Editing a minibinder against autophagy-related protein 16-2-like isoform X1

The target is autophagy-related protein 16-2-like isoform X1 from snakes (Serpentes), possibly a single domain of it.

Target sequence: MEDRVTSLSLSSDQLQLLSCSRDNALRLIDLRVFAVRQVFRADGFRCGSDGTKAVLSPDKRYTLVGSVDGTIFLWNTRTGKLETRLAGVHRSSVNAVAWCPFGIRIGSVDQCRKVVLWR

Starting binder sequence: SYNRYTLVIADEDGNTQLELELELPDPKFEKLEDNDDEDTEEYLLTIDTDDHDIALEGVVSKKDKKKYTGEAVVFNKKTKKLKVMRMTLKKQ

Backbone model:
């Protein structure tokens, strides 16, 4: 198989699994029936490394991942559609992102170790 | 110009994950454009230590500029883990 999974993230209720893959797609998997519920793609999103980490928001409403060009992509899990892009801050591949467990805030780090707390 | 601070970063359970003693310049005041709590100031800071890269944002009462509270994003250079956590920055 030529498409490697770069991260797996379990939802807070342990019922869903978010995968990120070198084919430049995220997949939300329902673990009760072992089926893909959503696939997330967007023009311009490219997985930067085998260590690229995608995360699901604590309330499970959004997915978040960084891209090779420094853009962060956010999709709505219910619709499968891109909600927004966060750009203009990172100038290299964003390899890790994190959600605040107490709210809606986001953190990110690029491969040059620039760390950003988003408003 | 420079003051001494204690930075405490705690996880979601309240357990301290990092504690640092810092000397910092007076923070630059930054307000949200539409509405700001006139009794508070925002404080933004990045910190690079041997083991961590940290970006934090905190607010403090304008009447007592000794304790900032808010969030920090912390990158652990050894484990490569990124977390957003609560922080307290106390002026000594």
């Amino acid at each position: 198989m030529e498409d490697r999974v770069t991260s797996l993230s379990l939802s807070s209720d342990q019922l869903q699994l978010l995968s990120c893959s070198r084919d430049n797609a995220l997949r939300l998997i329902d673990l009760r029936v072992f089926a893909v519920r959503q696939v997330f793609r967007a023009d311009g999103f490219r997985c930067g490394s085998d260590g690229t980490k995608a995360v699901l928001s604590p309330d499970k409403r959004y997915t978040l991942v960084g891209s090779v060009d420094g853009t962060i992509f956010l999709w709505n899990t219910r619709t499968g559609k891109l909600e927004t892009r966060l750009a203009g801050v990172h100038r290299s591949s964003v390899n890790a992102v994190a959600w605040c467990p107490f709210g809606i805030r986001i953190g990110s780090v690029d491969q040059c170790r620039k760390v950003v707390l988003w408003r | 110009s420079y003051n001494r601070y204690t930075l405490v970063i705690a996880d979601e359970d309240g357990n301290t994950q990092l504690e640092l003693e810092l000397e910092l310049p007076d923070p630059k005041f930054e307000k949200l454009e539409d509405n700001d709590d006139e009794d508070t100031e925002e404080y933004l800071l990045t910190i690079d230590t041997d083991d961590h890269d940290i970006a934090l944002e905190g607010v403090v009462s304008k009447k007592d500029k000794k304790k900032y509270t808010g969030e920090a994003v912390v990158f652990n250079k050894k484990t490569k883990k990124l977390k957003v956590m609560r922080m307290t920055l106390k002026k000594q």

All structures and binding effects here are predicted by computation, and none is measured.

The first variant is L82→M. Binder L82, on strand 7, lies against target A96, V97, A98, S108 and V109. With the starting design as the running best, the edit sharply lowers predicted affinity. No reliable bound arrangement emerges, so new contacts cannot be read. This patch of small residues may suit a compact, branched side chain better than a long, flexible one.

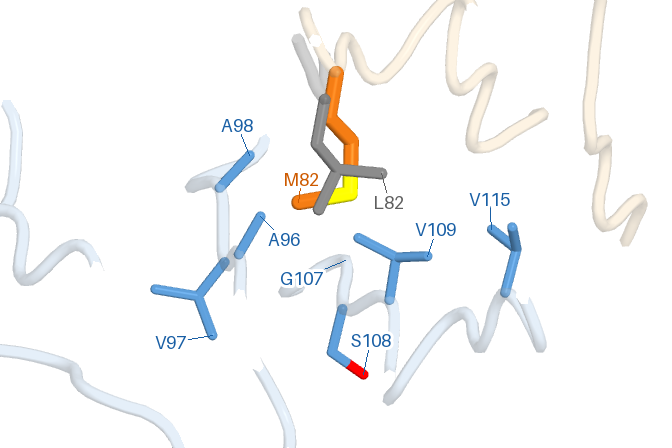
L82→M beside target A96, V97, A98, S108 and V109, with the old side chain gray, the new one orange and target residues blue. Dashes in these pictures mark polar contacts in a single prediction; the text follows the consensus of the predictions, so the two can differ.

Next is D53→I, on binder strand 4, where the aspartate touches target V115. This binder should bind more avidly than the running best. I53 keeps V115 and adds target R113, and binder F75 now reaches V115 too, although binder E42 loses its salt bridge to target R119. A hydrocarbon side chain probably suits the valine and the arginine's aliphatic stem better than a carboxylate does. The edit is carried forward.

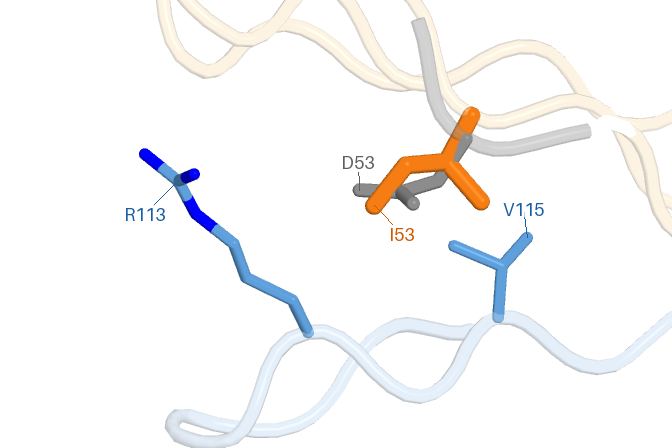
D53→I with target R113 and V115.

D26→E lengthens a binder loop residue that has no lasting contact with the target. The predicted binding verdict is steady. E26 also stays clear of the target, and keeping the same charge away from the interface presumably changes little. The running best retains D26.

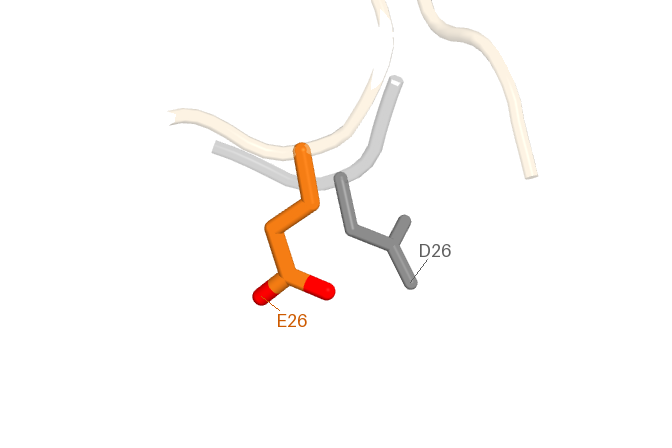
D26→E, with no target residue near enough to draw.

The next variant is E12→A + E57→D + E71→D + A72→M. Binder E12 touches target P101, E57 and E71 both form salt bridges with target R105, E71 also meets F102, and A72 grazes L117. The combination is predicted to hinder binding severely, and the complex cannot be modelled with confidence. The shorter aspartates may fall short of R105, but no edit can be blamed individually.

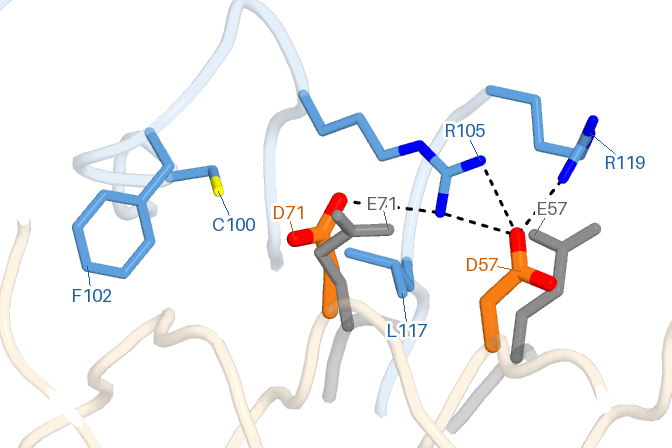
E71→D and E57→D with target F102, R105, L117 and R119.

V73→M alters binder strand 6, where the valine rests against target G107, V115 and L117. The binder likely ranks far below the running best. Its placement on the target becomes uncertain. Glycine lets a partner approach closely, so valine may fill a shallow space that methionine overfills.

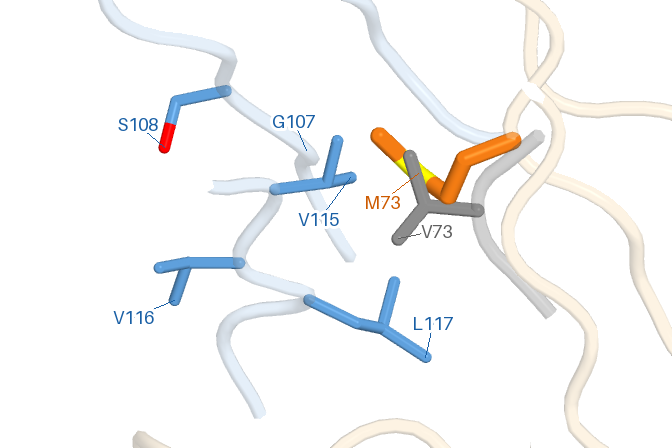
V73→M with target G107, V115 and L117.

F75→Q replaces a binder ring that covers target V109 and V115. Against the running best, predicted affinity falls steeply. No dependable complex is obtained. A polar amide is probably a poor substitute for a broad nonpolar face over two valines.

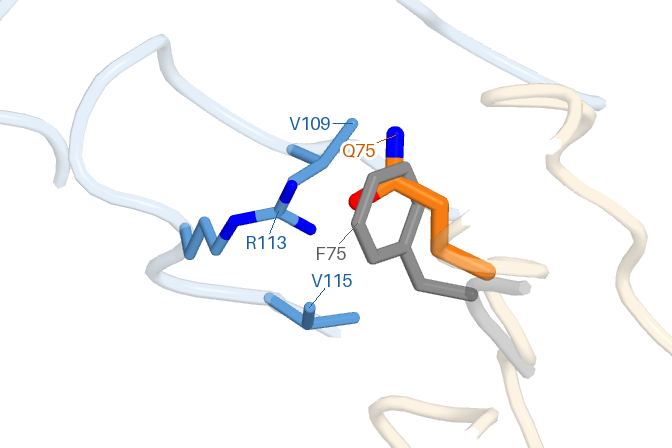
F75→Q with target V109, R113 and V115.

L82→I returns to the binder leucine, which in the running best touches target A96, V97, A98, G107, S108 and V109. This binder should bind about as avidly as the running best. Isoleucine reaches the same residues, consistent with a site that accepts either compact, branched side chain. L82 stays.

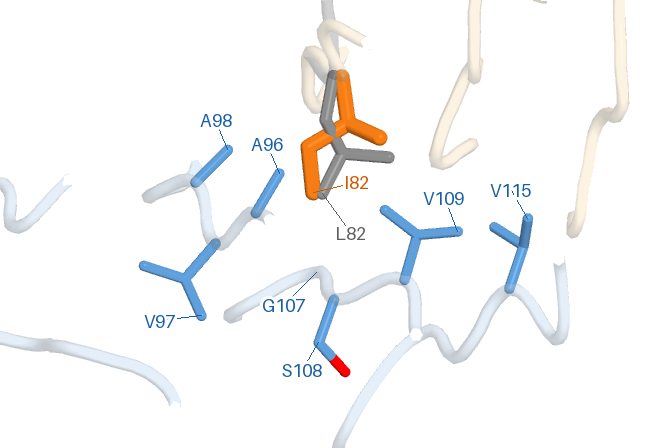
L82→I with target A96, V97, A98, G107, S108 and V109.

L56→Y changes a residue on binder strand 4 that only brushes target L117. The computed verdict is worsened binding. Y56 makes no persistent target contact. Binder E12 trades target P101 for F102, E71 loses F102, and E42 regains R119. The effect looks indirect, perhaps because the bulkier ring disturbs the binder's own sheet.

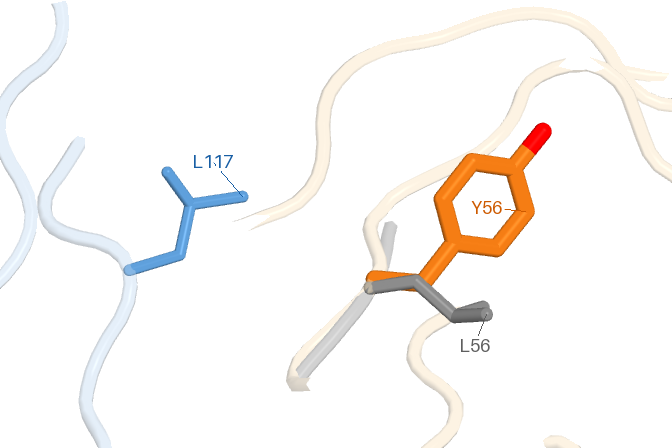
L56→Y with target L117.

Next comes D13→N + P27→S + V84→F + K90→I. Of these binder residues, only V84 on strand 7 engages the target, at A98, W99 and C100. The set is predicted to help binding. F84 gives up A98 but spans W99, C100, P101, R105, I106 and L117, while the other new residues stay off the target. The ring plausibly fills room that valine leaves empty, though its contribution is not isolated. All four edits are carried forward.

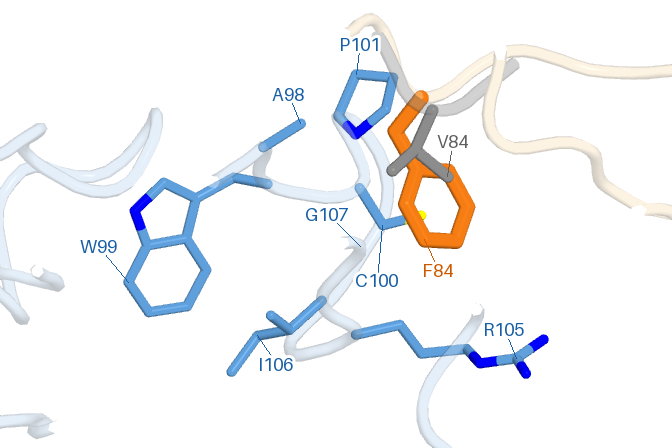
V84→F with target A98, W99, C100, P101, R105 and I106.

E12→D + A55→E + E57→Q + F84→Y follows. Binder E12 touches target P101 and F102, A55 skims V115 and L117, E57 pairs with R105 and R119, and F84 covers the patch around C100 and I106. The variant likely ranks below the running best. D12 and Y84 keep their predecessors' partners, E55 meets L117, and Q57 touches L117 and R119 without salt bridges. Lost charge pairing could be responsible, as could a carboxylate or hydroxyl against nonpolar surface.

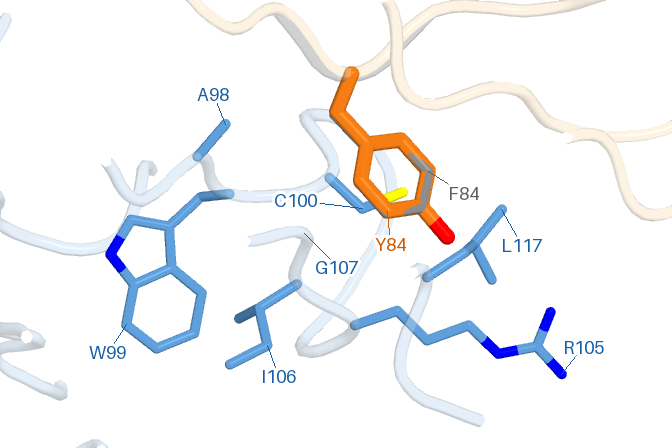
F84→Y with target W99, C100, R105, I106 and L117.

K77→P removes a binder loop lysine whose positive charge sits near target R113. Predicted affinity stays at about the level of the running best. P77 touches R113, and the like-charge approaches from positions 77 and 80 disappear, but binder F75 loses its contact with that arginine. These changes may cancel, or the repulsion may be weak to begin with. K77 stays.

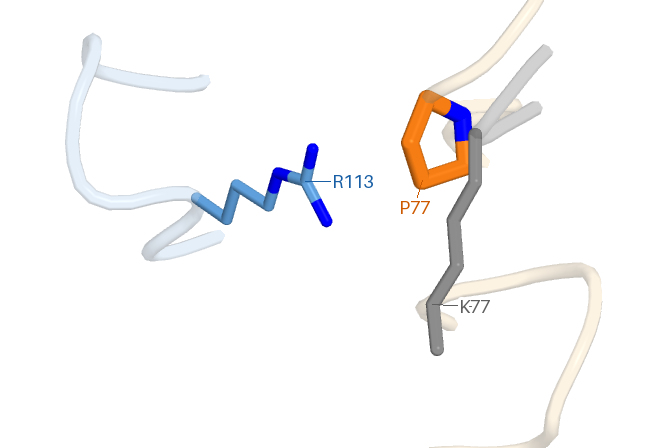
K77→P with target R113.

The next variant is E12→N + A72→V + L82→I + F84→M. Binder E12 touches target P101 and F102, A72 grazes L117, and L82 and F84 cover neighbouring patches around A98 and C100. This binder should bind less avidly than the running best. N12 keeps its partners, V72 has none, and I82 adds G107. M84 gains A98 and G107 but loses P101 and L117. Since L82→I alone was neutral earlier, suspicion falls on the other edits, including the loss of the ring.

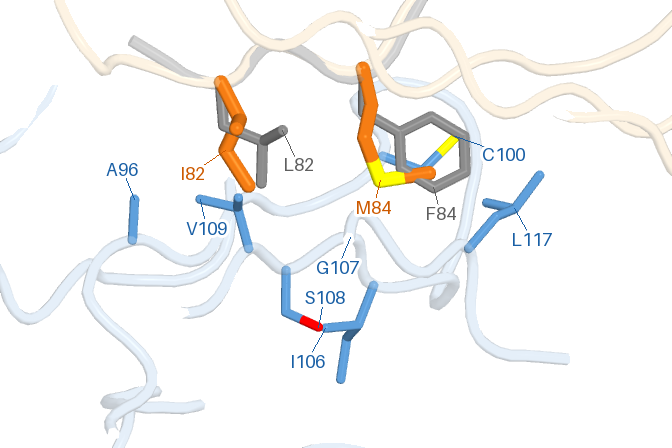
F84→M and L82→I with target A96, C100, I106, G107, V109 and L117.

E42→D + F75→I + F84→L + R86→D alters binder residues that meet, respectively, target R119 through a salt bridge, V109 with R113 and V115, the patch around C100, and F102. The predicted verdict is greatly worsened binding. The model finds no trustworthy way to dock the binder. Shrinking both aromatic side chains may remove too much nonpolar contact, though the two aspartates could also contribute.

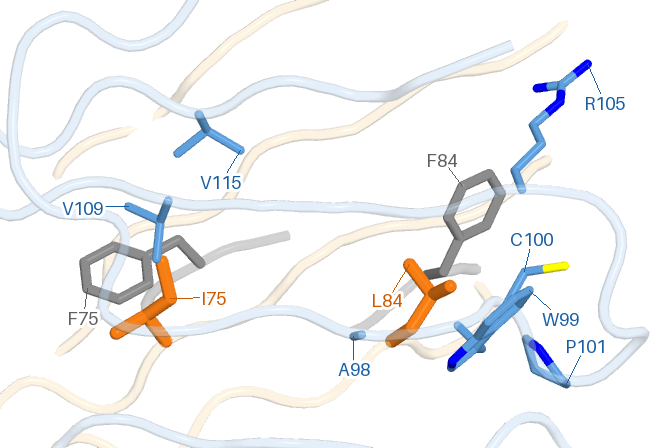
F84→L and F75→I with target W99, C100, P101, V109 and V115.

L82→M is now tried in the background containing I53 and F84, where the binder leucine touches target A96, V97, A98, S108 and V109. The edit is predicted to hinder binding strongly. M82 keeps those neighbours and adds G107, but binder F75 loses R113 and V115, and E12 loses P101. Methionine seems to fit only by displacing other parts of the interface, so reaching more residues does not imply a better fit.

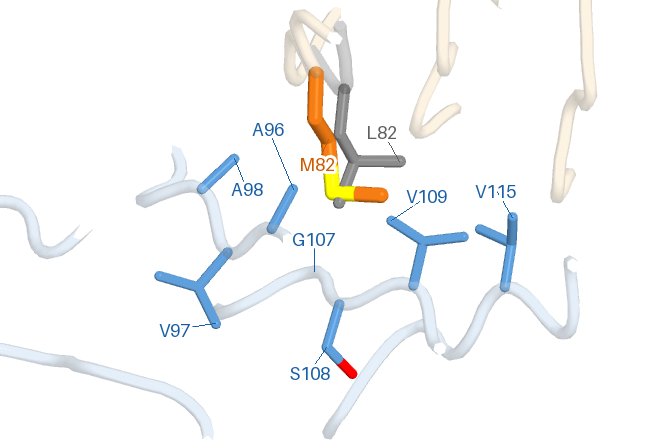
L82→M with target A96, V97, A98, G107, S108 and V109.

Next is E42→L + I53→T + L56→Y + K80→E. Binder E42 pairs with target R119, I53 touches R113 and V115, L56 brushes L117, and K80 lies near the like-charged R113. The variant likely ranks far below the running best. L42 cannot form the salt bridge, T53 keeps only V115, Y56 still just brushes L117, and E80 finds no partner. L56→Y was already unfavorable alone, and the lost contacts at 42 and 53 may add to the cost.

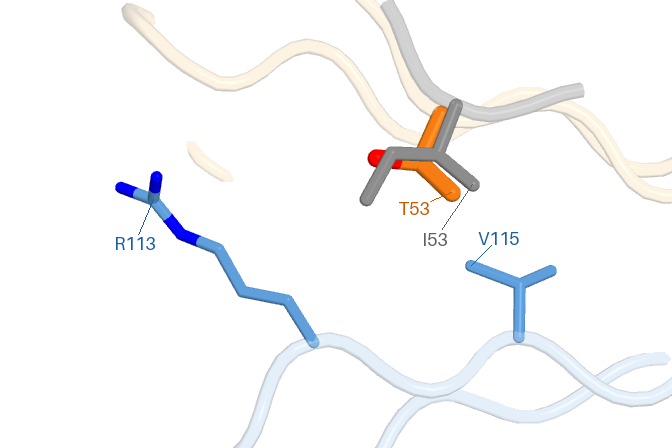
I53→T with target R113 and V115.

K81→E reverses the charge of a residue on binder strand 7 that makes no regular target contact. Modelled affinity remains near that of the running best. E81 makes none either, probably because it points away from the surface its neighbour L82 touches. The edit is not kept.

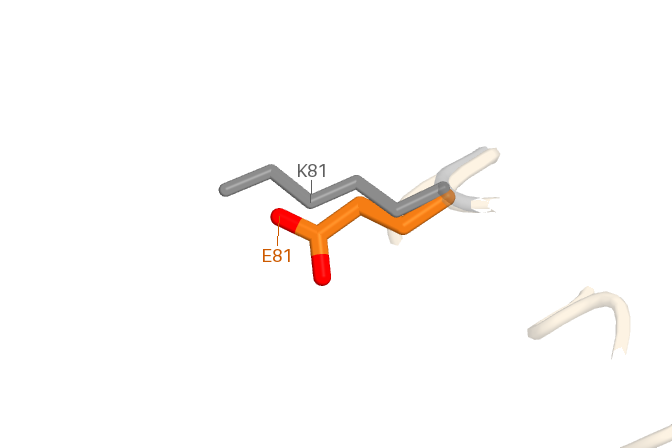
K81→E, with no target residue within drawing range.

A72→I enlarges a residue on binder strand 6 that only grazes target L117. This binder should bind far less avidly than the running best. I72 has no lasting target contact. Binder V73 loses target G107, and F75 loses R113 and V115, despite gains elsewhere such as a salt bridge from binder D34 to R119. Added bulk may distort the strand carrying V73 and F75, which would also fit the poorer predictions for the variants containing M72 or V72.

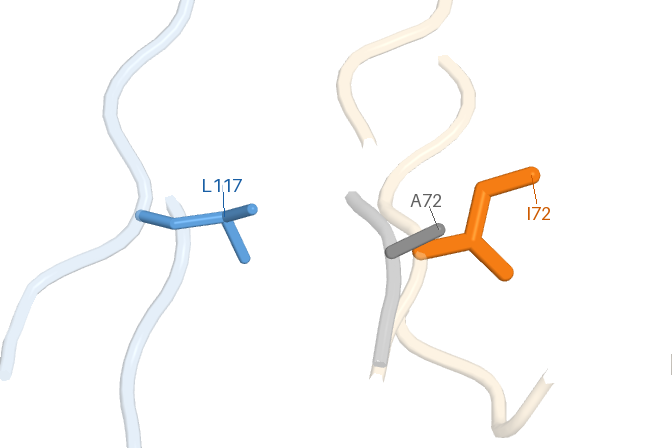
A72→I with target L117.

E12→F + E57→I + V73→S + F84→D changes the binder's contact with target P101 and F102, its salt bridges to R105 and R119, and its cover over G107, V115, L117 and the C100 patch. The set is predicted to hinder binding heavily, and no credible bound structure results. Putting polar groups on nonpolar surface while removing an acid from the arginines is a likely cause, though the edits cannot be separated.

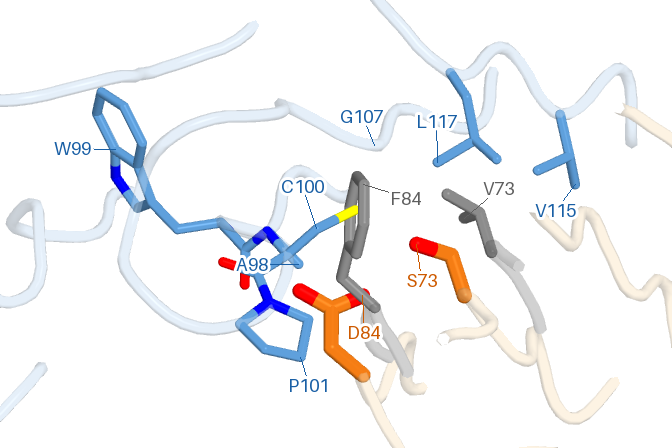
F84→D and V73→S with target W99, C100, G107, V115 and L117.

The overall best carries D13→N + P27→S + D53→I + V84→F + K90→I. It is predicted to bind far better than the starting design, and its interface is modelled with confidence.

Final binder sequence: SYNRYTLVIADENGNTQLELELELPDSKFEKLEDNDDEDTEEYLLTIDTDDHIIALEGVVSKKDKKKYTGEAVVFNKKTKKLKFMRMTLIKQ

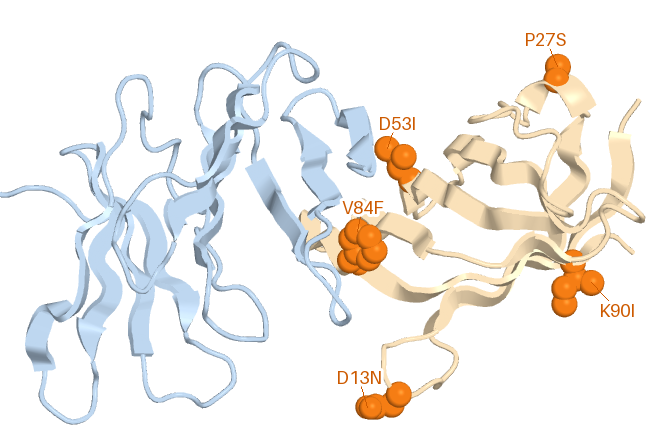
The final complex, with the target pale blue, the binder pale orange and the side chains that differ from the start as orange spheres.

For this target, the predictions favor a binder sheet with a closely fitted nonpolar face. Binder position 82 suits leucine or isoleucine over target A96 to A98, S108 and V109. Position 73 suits a compact valine at G107, V115 and L117, position 75 a phenylalanine over V109 and V115, and position 53 an isoleucine beside R113 and V115. Phenylalanine at 84 appears to suit the patch around C100 and I106, although it was only tested alongside other edits.

The favored design also sets binder glutamates 42, 57 and 71 against target R105 and R119, with E12 and R86 near F102, but their individual worth is unresolved. The predictions argue against methionine at 73 or 82, polar replacements on the nonpolar face, and extra bulk at 56 or 72, even though those last two positions hardly meet the target. The edits tried singly at 26, 77 and 81 make little predicted difference.